Nanobody variants against a bacterial PIN domain protein

The target was a bacterial PIN domain protein: MYLIDTNIFLEVLLDQERSAECQELLETLQDREVLFYVSSFTIHSIEVILERNELYEPLVDFLYDIHKTKGLKRFDTDTLEEMEAIKLAQKSSLDCDDAIQYYICKTYNFKIVSFDNHFDSTDVERIEPKDVFTPPAPFSSC

The starting nanobody, numbered sequentially along the chain, was: DVQLQASGGGSVQAGGSLRLSCVASQNIKKFLNLGWYRQVPGSQRERVALINDDGILAAGSVEGRFTISRDNAKNSIYLQMNNLKPEDSAVYYCRASIFRSYWGQGTQVTVSS

Here is the predicted structure of the unmutated complex.
Amino acid sequence: MYLIDTNIFLEVLLDQERSAECQELLETLQDREVLFYVSSFTIHSIEVILERNELYEPLVDFLYDIHKTKGLKRFDTDTLEEMEAIKLAQKSSLDCDDAIQYYICKTYNFKIVSFDNHFDSTDVERIEPKDVFTPPAPFSSC
Amino acid sequence: DVQLQASGGGSVQAGGSLRLSCVASQNIKKFLNLGWYRQVPGSQRERVALINDDGILAAGSVEGRFTISRDNAKNSIYLQMNNLKPEDSAVYYCRASIFRSYWGQGTQVTVSS
Repeated sequence: MYLIDTNIFLEVLLDQERSAECQELLETLQDREVLFYVSSFTIHSIEVILERNELYEPLVDFLYDIHKTKGLKRFDTDTLEEMEAIKLAQKSSLDCDDAIQYYICKTYNFKIVSFDNHFDSTDVERIEPKDVFTPPAPFSSC
Repeated sequence: DVQLQASGGGSVQAGGSLRLSCVASQNIKKFLNLGWYRQVPGSQRERVALINDDGILAAGSVEGRFTISRDNAKNSIYLQMNNLKPEDSAVYYCRASIFRSYWGQGTQVTVSS
């Protein structure tokens, strides 16, 4: 199970340097069973960023794409869970922004798909988009 | 890499019709949103029509006059434009998207009064 971090979506939505590998990952989620999650925190963060840039139509399209991508599910946290996230972040020296992502990954045993290397100092495994669906090694497993 | 090739524009008298076509280099079934947009010089590009799994949406200014459709077998998106008005004159762009947007290069529509 994986949680997709905010920066992965922003690479595509804002056409940044690593957008191609992020887009490739996101396209693979269309026709598969749910293995990936996006937090409500990530969705709301993207709403603020796109609204600030007056990108309302792309925002509606993004929300539609999240809703229709079969392999991607929204993960909501309640107030008590967010309180626990902040307590965990204080112990882990993470920013409050990363606290919710860290809490979800630690509590539900998810890997995080992210370019943010701050997670490398934690017990949560970070992976980059290009490494999620590498072809299987041709040795003994096949 | 997705490429979209738009065609079918031209000059027509008010009240006339045109059909725009857009051919994709890849299977259009992979996209969640397909659409047509238009732009006049000095203005923002505006959505004219959208087709997705939930149905068809058309801008109020073209509702009842323009119809978007798709042909998955031909990897094509169409815009049937009827009862054309001078204010419909613009460059028309097709779009296909799933998170990232892919754009056609545009086709000029000119409606004379």

All structures and binding effects described here were computed, and none were measured.

The first variant combined K30S and R100Y. K30, in CDR1, had formed a salt bridge with the target's E27 and a backbone hydrogen bond to Q30, while R100, in CDR3, had lain against Q23 and bonded to it through the backbone. The modelled interaction got much weaker. S30 only grazed E27, and Y100 met the target's V12, D15 and Q23 without the backbone bond. Either loss could have been responsible.

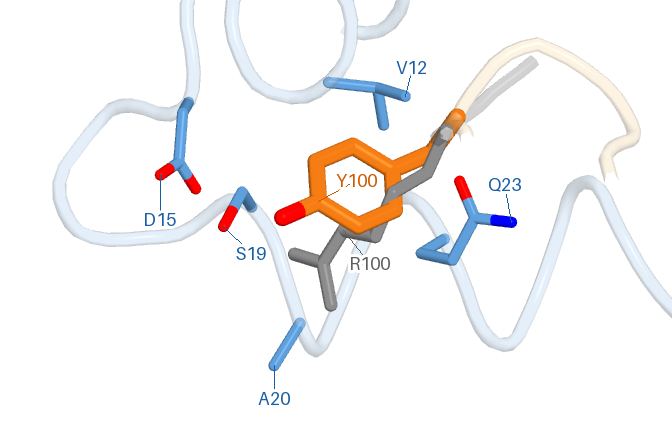
R100Y near the target's V12, D15 and Q23, with the old side chain gray, the new one orange and target residues blue. Here and below, any dashes link polar atoms that lie close in one sampled model; some don't hold up in repeat predictions, and the text doesn't count them.

Next came K30N with N52V, replacing the partner of the target's E27 and a CDR2 residue that rested on the target's Y64. The pair was computed to be strongly unfavorable. No reliable binding arrangement emerged, so contacts could not explain the result, although this variant too lacked the positive charge at position 30.

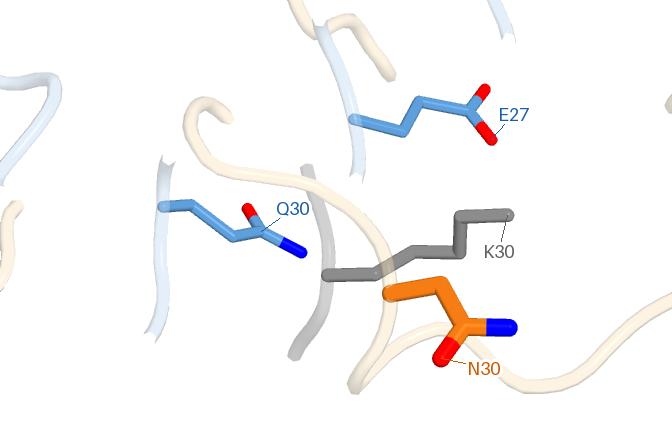
K30N with the target's E27 and Q30.

K29S replaced a CDR1 lysine that only brushed the target's Q30. Predicted binding stayed about the same, and the starting design remained the running best. S29 had no lasting contact, suggesting that this lysine, unlike its neighbor, contributed little.

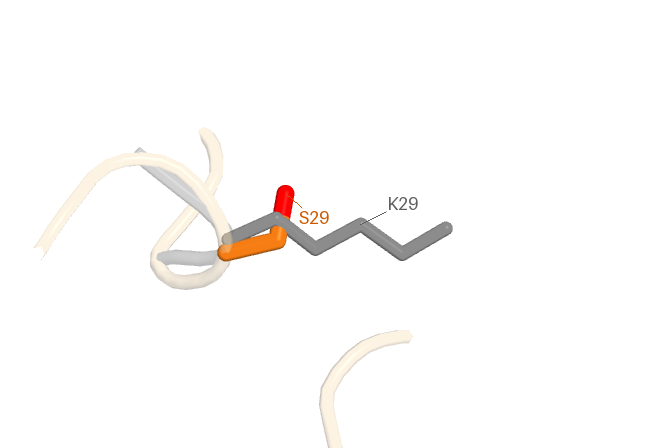
K29S, with no target residue close enough to draw.

D53P changed a CDR2 residue that had made a backbone hydrogen bond to the target's Y64. It was expected to help, and the variant became the running best. P53 lay against the target's Y64 and K68, and the binder's N52 and D54 gained hydrogen bonds to Y64, though a few contacts elsewhere lapsed. Proline restricts the backbone and may have settled the loop against this helix.

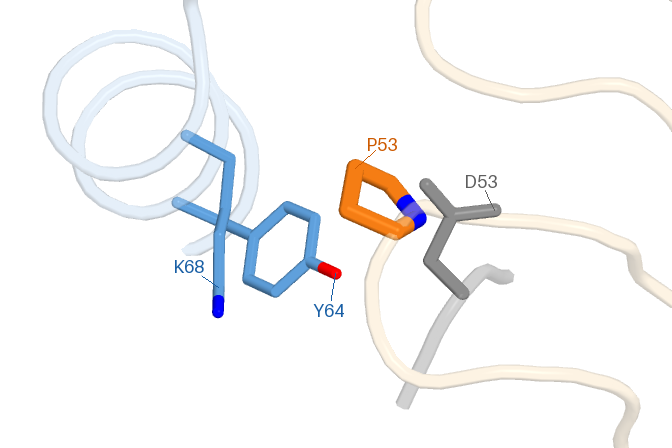
D53P beside the target's Y64 and K68.

F31I, D54E, I98L and Y102R were tried together. On the target, F31 had grazed E27, D54 had engaged Y64 and formed a salt bridge with K68, I98 had contacted Q23, E27 and Q30, and Y102 had hydrogen-bonded to E27. The set was expected to hurt considerably. E54 kept the salt bridge and L98 kept isoleucine's contacts, but the hydrogen bonds from positions 54 and 102 disappeared. The binder's K30 also left E27 for the target's D31, so weakened pairing with E27 may have contributed.

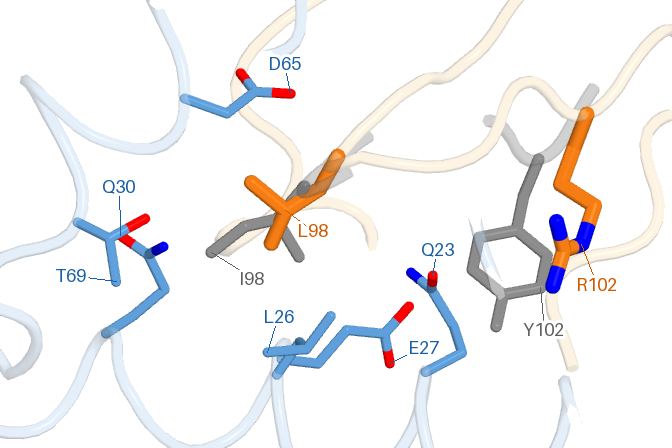
I98L and Y102R near the target's Q23, E27 and Q30.

L32N and I98Y replaced a CDR1 leucine lying against the target's D65 and K68, and the isoleucine beside its Q23, E27 and Q30. The modelled interaction got stronger, and both were carried forward. N32 met the target's Y64 and hydrogen-bonded to D65. Y98 retained the earlier contacts, reached D65, and hydrogen-bonded to T69 and the backbone of L26. Tyrosine's length and hydroxyl plausibly let it bridge the target's helices, though neither replacement was tested alone.

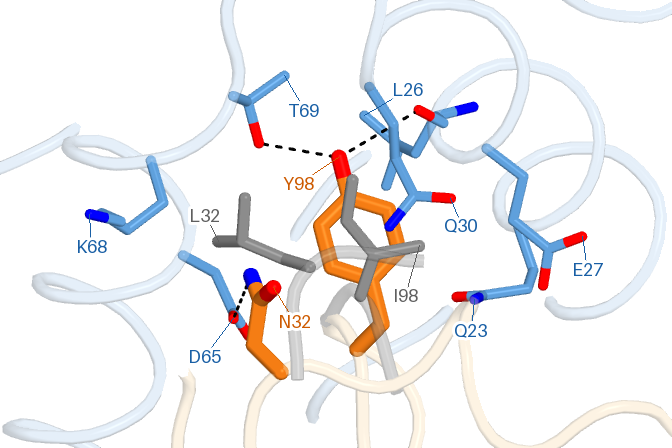
I98Y and L32N with the target's L26, E27, Q30, D65, K68 and T69.

Another variant carried N32D, N52L, D54M and F99L. The old residues at 32, 52 and 54 had all touched the target's Y64, with N32 also bonding to D65 and D54 to K68. F99 had nestled among the target's F9, L26, F62, D65 and I66. The combination was computed to be highly unfavorable. The complex could not be modelled with confidence, leaving the cause open. An acid near D65 and a smaller residue in the hydrophobic pocket were both possible liabilities.

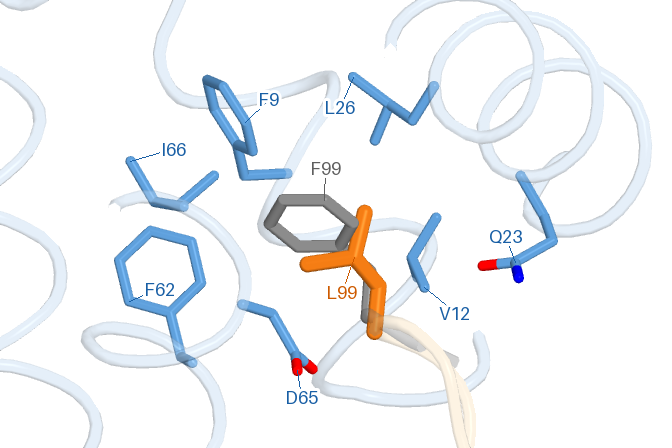
F99L among the target's F9, L26, F62, D65 and I66.

D54I, Y98G, F99W and R100Y changed the partner of the target's K68, the bridging tyrosine, the pocket phenylalanine, and an arginine that by now also bonded to the target's D15 and S19. The modelled interaction weakened sharply. The nanobody sat differently on the target, with I54 against L14 and Y100 against E27. W99 still occupied the pocket, but G98 kept only a backbone bond to Q23. With the whole arrangement shifted, no single replacement could be blamed.

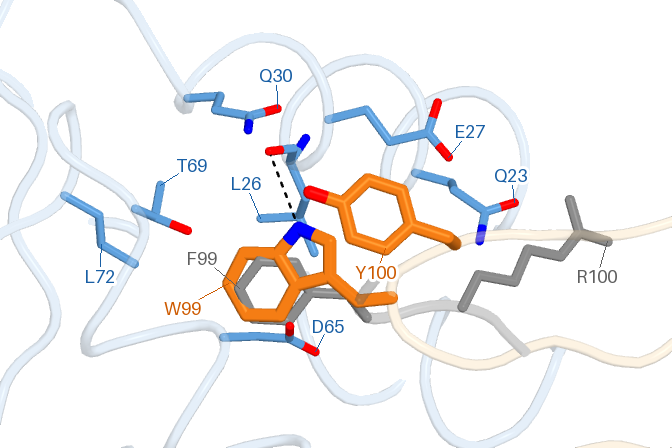
F99W and R100Y near the target's Q23, L26, E27 and D65.

L57Y and A58L altered CDR2 residues that had no persistent contact with the target. Their computed effect was about neutral, and they were not kept. The larger side chains did not engage the target either, which probably explained the indifference.

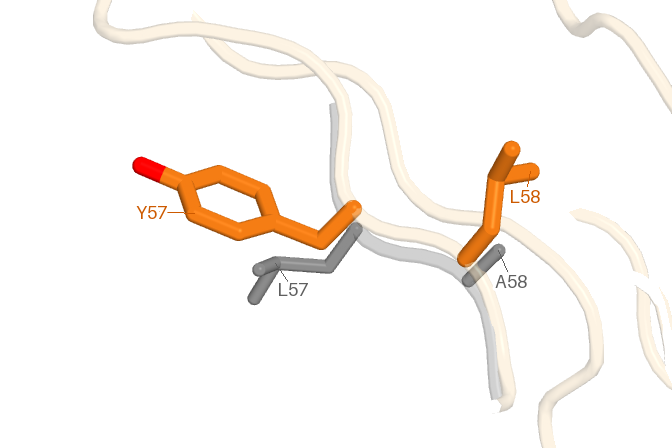
L57Y and A58L, with no target residue near enough to show.

N32S, D54R, R95D and R100G came next. N32 had hydrogen-bonded to the target's D65, while D54, R95 and R100 had formed salt bridges with its K68, D61 and D15, respectively. Together the replacements were expected to hurt badly. S32 preserved the bond to D65, but those salt bridges all vanished. The reversals at 54 and 95 put like charges near each other, a likely cost on top of the lost arginine at 100.

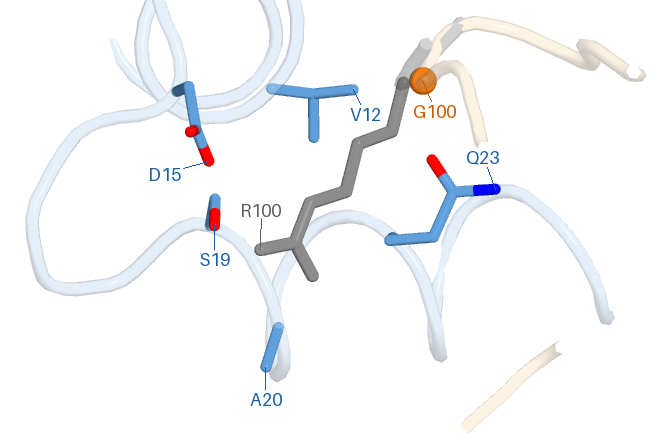
R100G near the target's D15, S19 and Q23.

N52I and R100F replaced the asparagine resting on the target's Y64 and the arginine contacting its D15, S19 and Q23. The result was computed to be very unfavorable. I52 still touched Y64, and F100 lay against V12, D15 and Q23, but the side-chain bonds to D15 and S19 were gone. The binder's N33 also lost its hydrogen bond to the target's D65. Nonpolar contact apparently did not repay the polar losses.

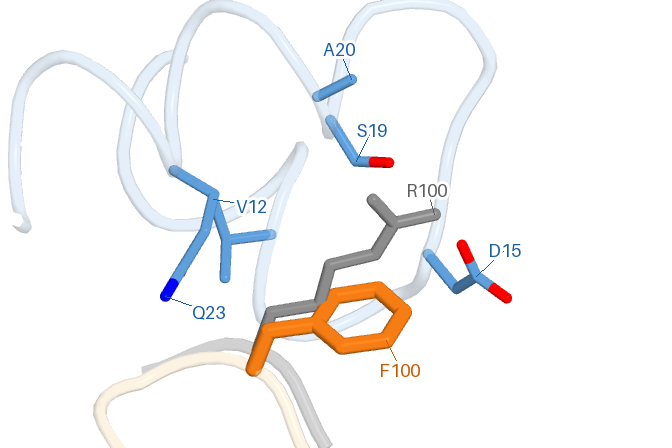
R100F with the target's V12, D15, S19 and Q23.

D54K alone replaced the aspartate that hydrogen-bonded to the target's Y64 and paired with its K68. The modelled interaction got weaker. K54 remained against Y64 but made neither bond. Since lysine would tend to repel K68, this result pointed to a preference for negative charge here.

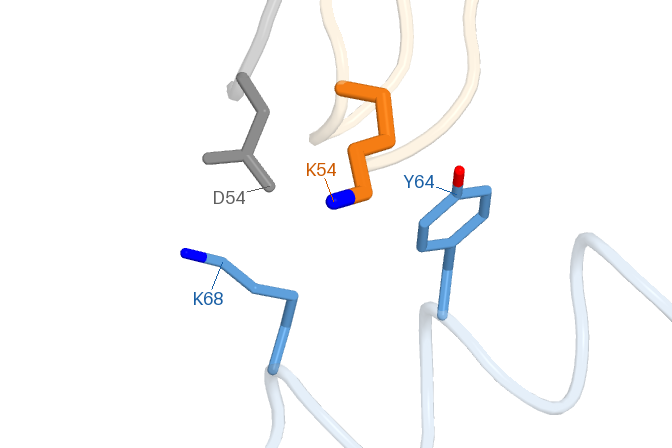
D54K beside the target's Y64 and K68.

N33S, D54Y, R95L and F99Y followed. N33 had touched the target's D61 and bonded to D65, D54 and R95 had paired with its K68 and D61, and F99 had filled the pocket. This set was expected to hurt greatly. Y99 stayed in the pocket and added hydrogen bonds to the target's T69 and D65 backbone, and Y54 reached its H67. However, S33 hardly met D61 and the salt bridges from 54 and 95 were lost, which may have outweighed the gains.

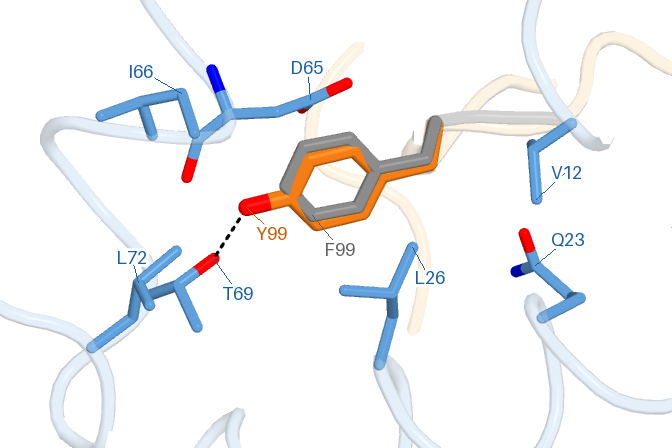
F99Y near the target's L26, D65, I66 and T69.

K29S, N32Y, N33I and P53D were then combined. K29 had lacked a stable contact, N32 and N33 had hydrogen-bonded to the target's D65, and P53 had rested on its Y64. The combination was computed to be favorable and became the running best. Y32 spread across the target's Q30, Y64 and K68, I33 covered D61 and Y64, and the restored D53 regained its backbone bond to Y64. S29 made no lasting contact. Broader packing from CDR1 may have more than offset the lost bonds to D65, and proline was evidently dispensable in this setting.

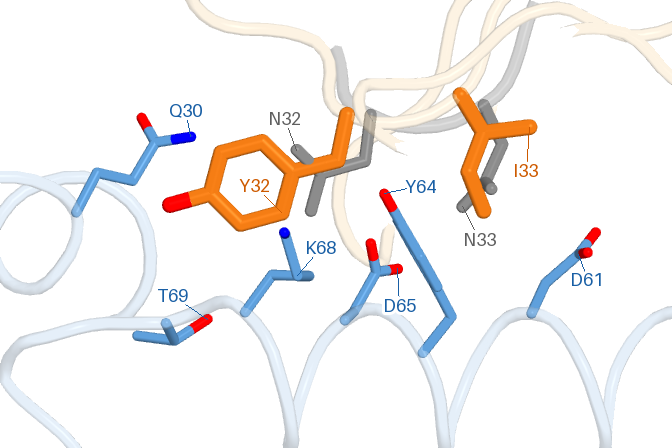
N32Y and N33I with the target's Q30, D61, Y64, D65 and K68.

Y98H and F99Y changed the tyrosine reaching across to the target's L26, D65 and T69, and the adjacent pocket phenylalanine. The modelled interaction became far weaker. H98 held only the target's Q23, E27 and Q30. Y99 bonded to T69 instead, and the binder's D53 took over the K68 salt bridge from D54. Histidine's shorter reach or a hydroxyl in a largely nonpolar pocket could each have been costly.

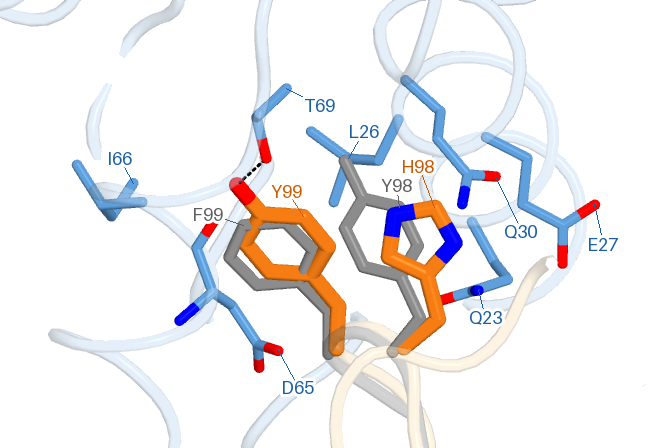
F99Y and Y98H near the target's Q23, L26, D65, I66 and T69.

D54Q replaced the aspartate lying against the target's Y64 and paired with its K68. It was expected to hurt. Q54 scarcely reached Y64, and although the binder's D53 picked up a salt bridge with K68, this apparently did not compensate. Thus even a neutral substitute fell short of aspartate.

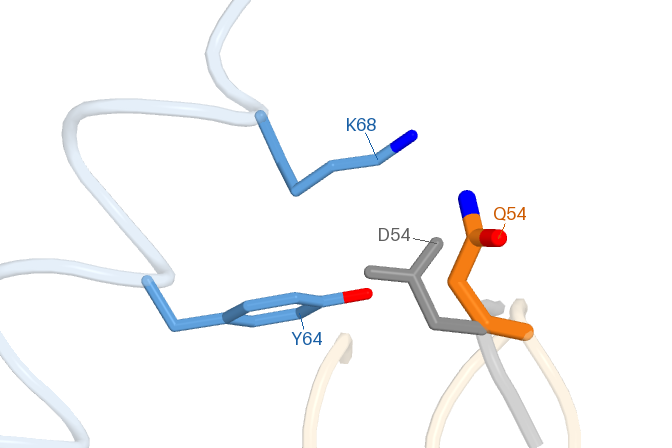
D54Q with the target's Y64 and K68.

The best design overall came from the K29S, N32Y, N33I and P53D variant. It differed from the start by K29S, L32Y, N33I and I98Y, and was predicted to bind far better, with a confidently modelled interface.

Its sequence was: DVQLQASGGGSVQAGGSLRLSCVASQNISKFYILGWYRQVPGSQRERVALINDDGILAAGSVEGRFTISRDNAKNSIYLQMNNLKPEDSAVYYCRASYFRSYWGQGTQVTVSS

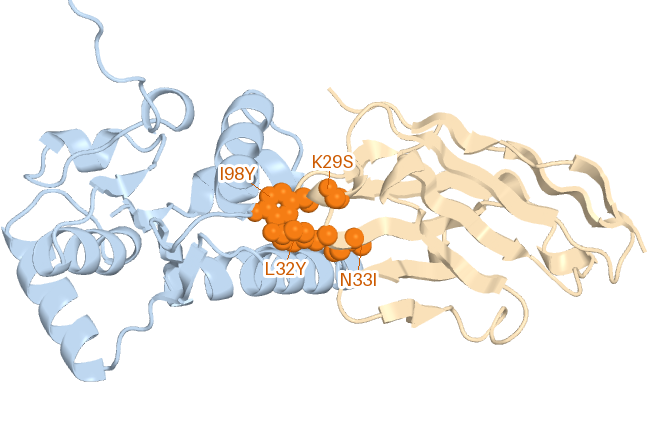
The final complex, with the target pale blue, the binder pale orange and side chains that differ from the start as orange spheres.

The predictions favored a hydrophobic anchor surrounded by matched charges. In CDR3, that meant F99 in the pocket formed by the target's F9, L26, F62 and I66, with Y98 spanning from its Q23 and L26 to D65 and T69. In CDR1, the best design had an aromatic at 32 and a branched hydrophobic residue at 33, both against the target's Y64, which the binder's N52, D53 and D54 also contacted. Positive side chains suited the target's acids, with K30 facing E27, R95 facing D61, and framework R47 facing E57 and D61. R100 lay along the target's Q23, and framework Y37 hydrogen-bonded to its E57.

The clearest single preference was for aspartate at binder position 54, opposite the target's K68, where lysine and glutamine each weakened predicted binding. The predictions also argued against replacing K30, N52, R95, F99 or R100, or shrinking Y98, though those changes were only tried in combinations. The replacements tried at 29, 57 and 58 made little predicted difference.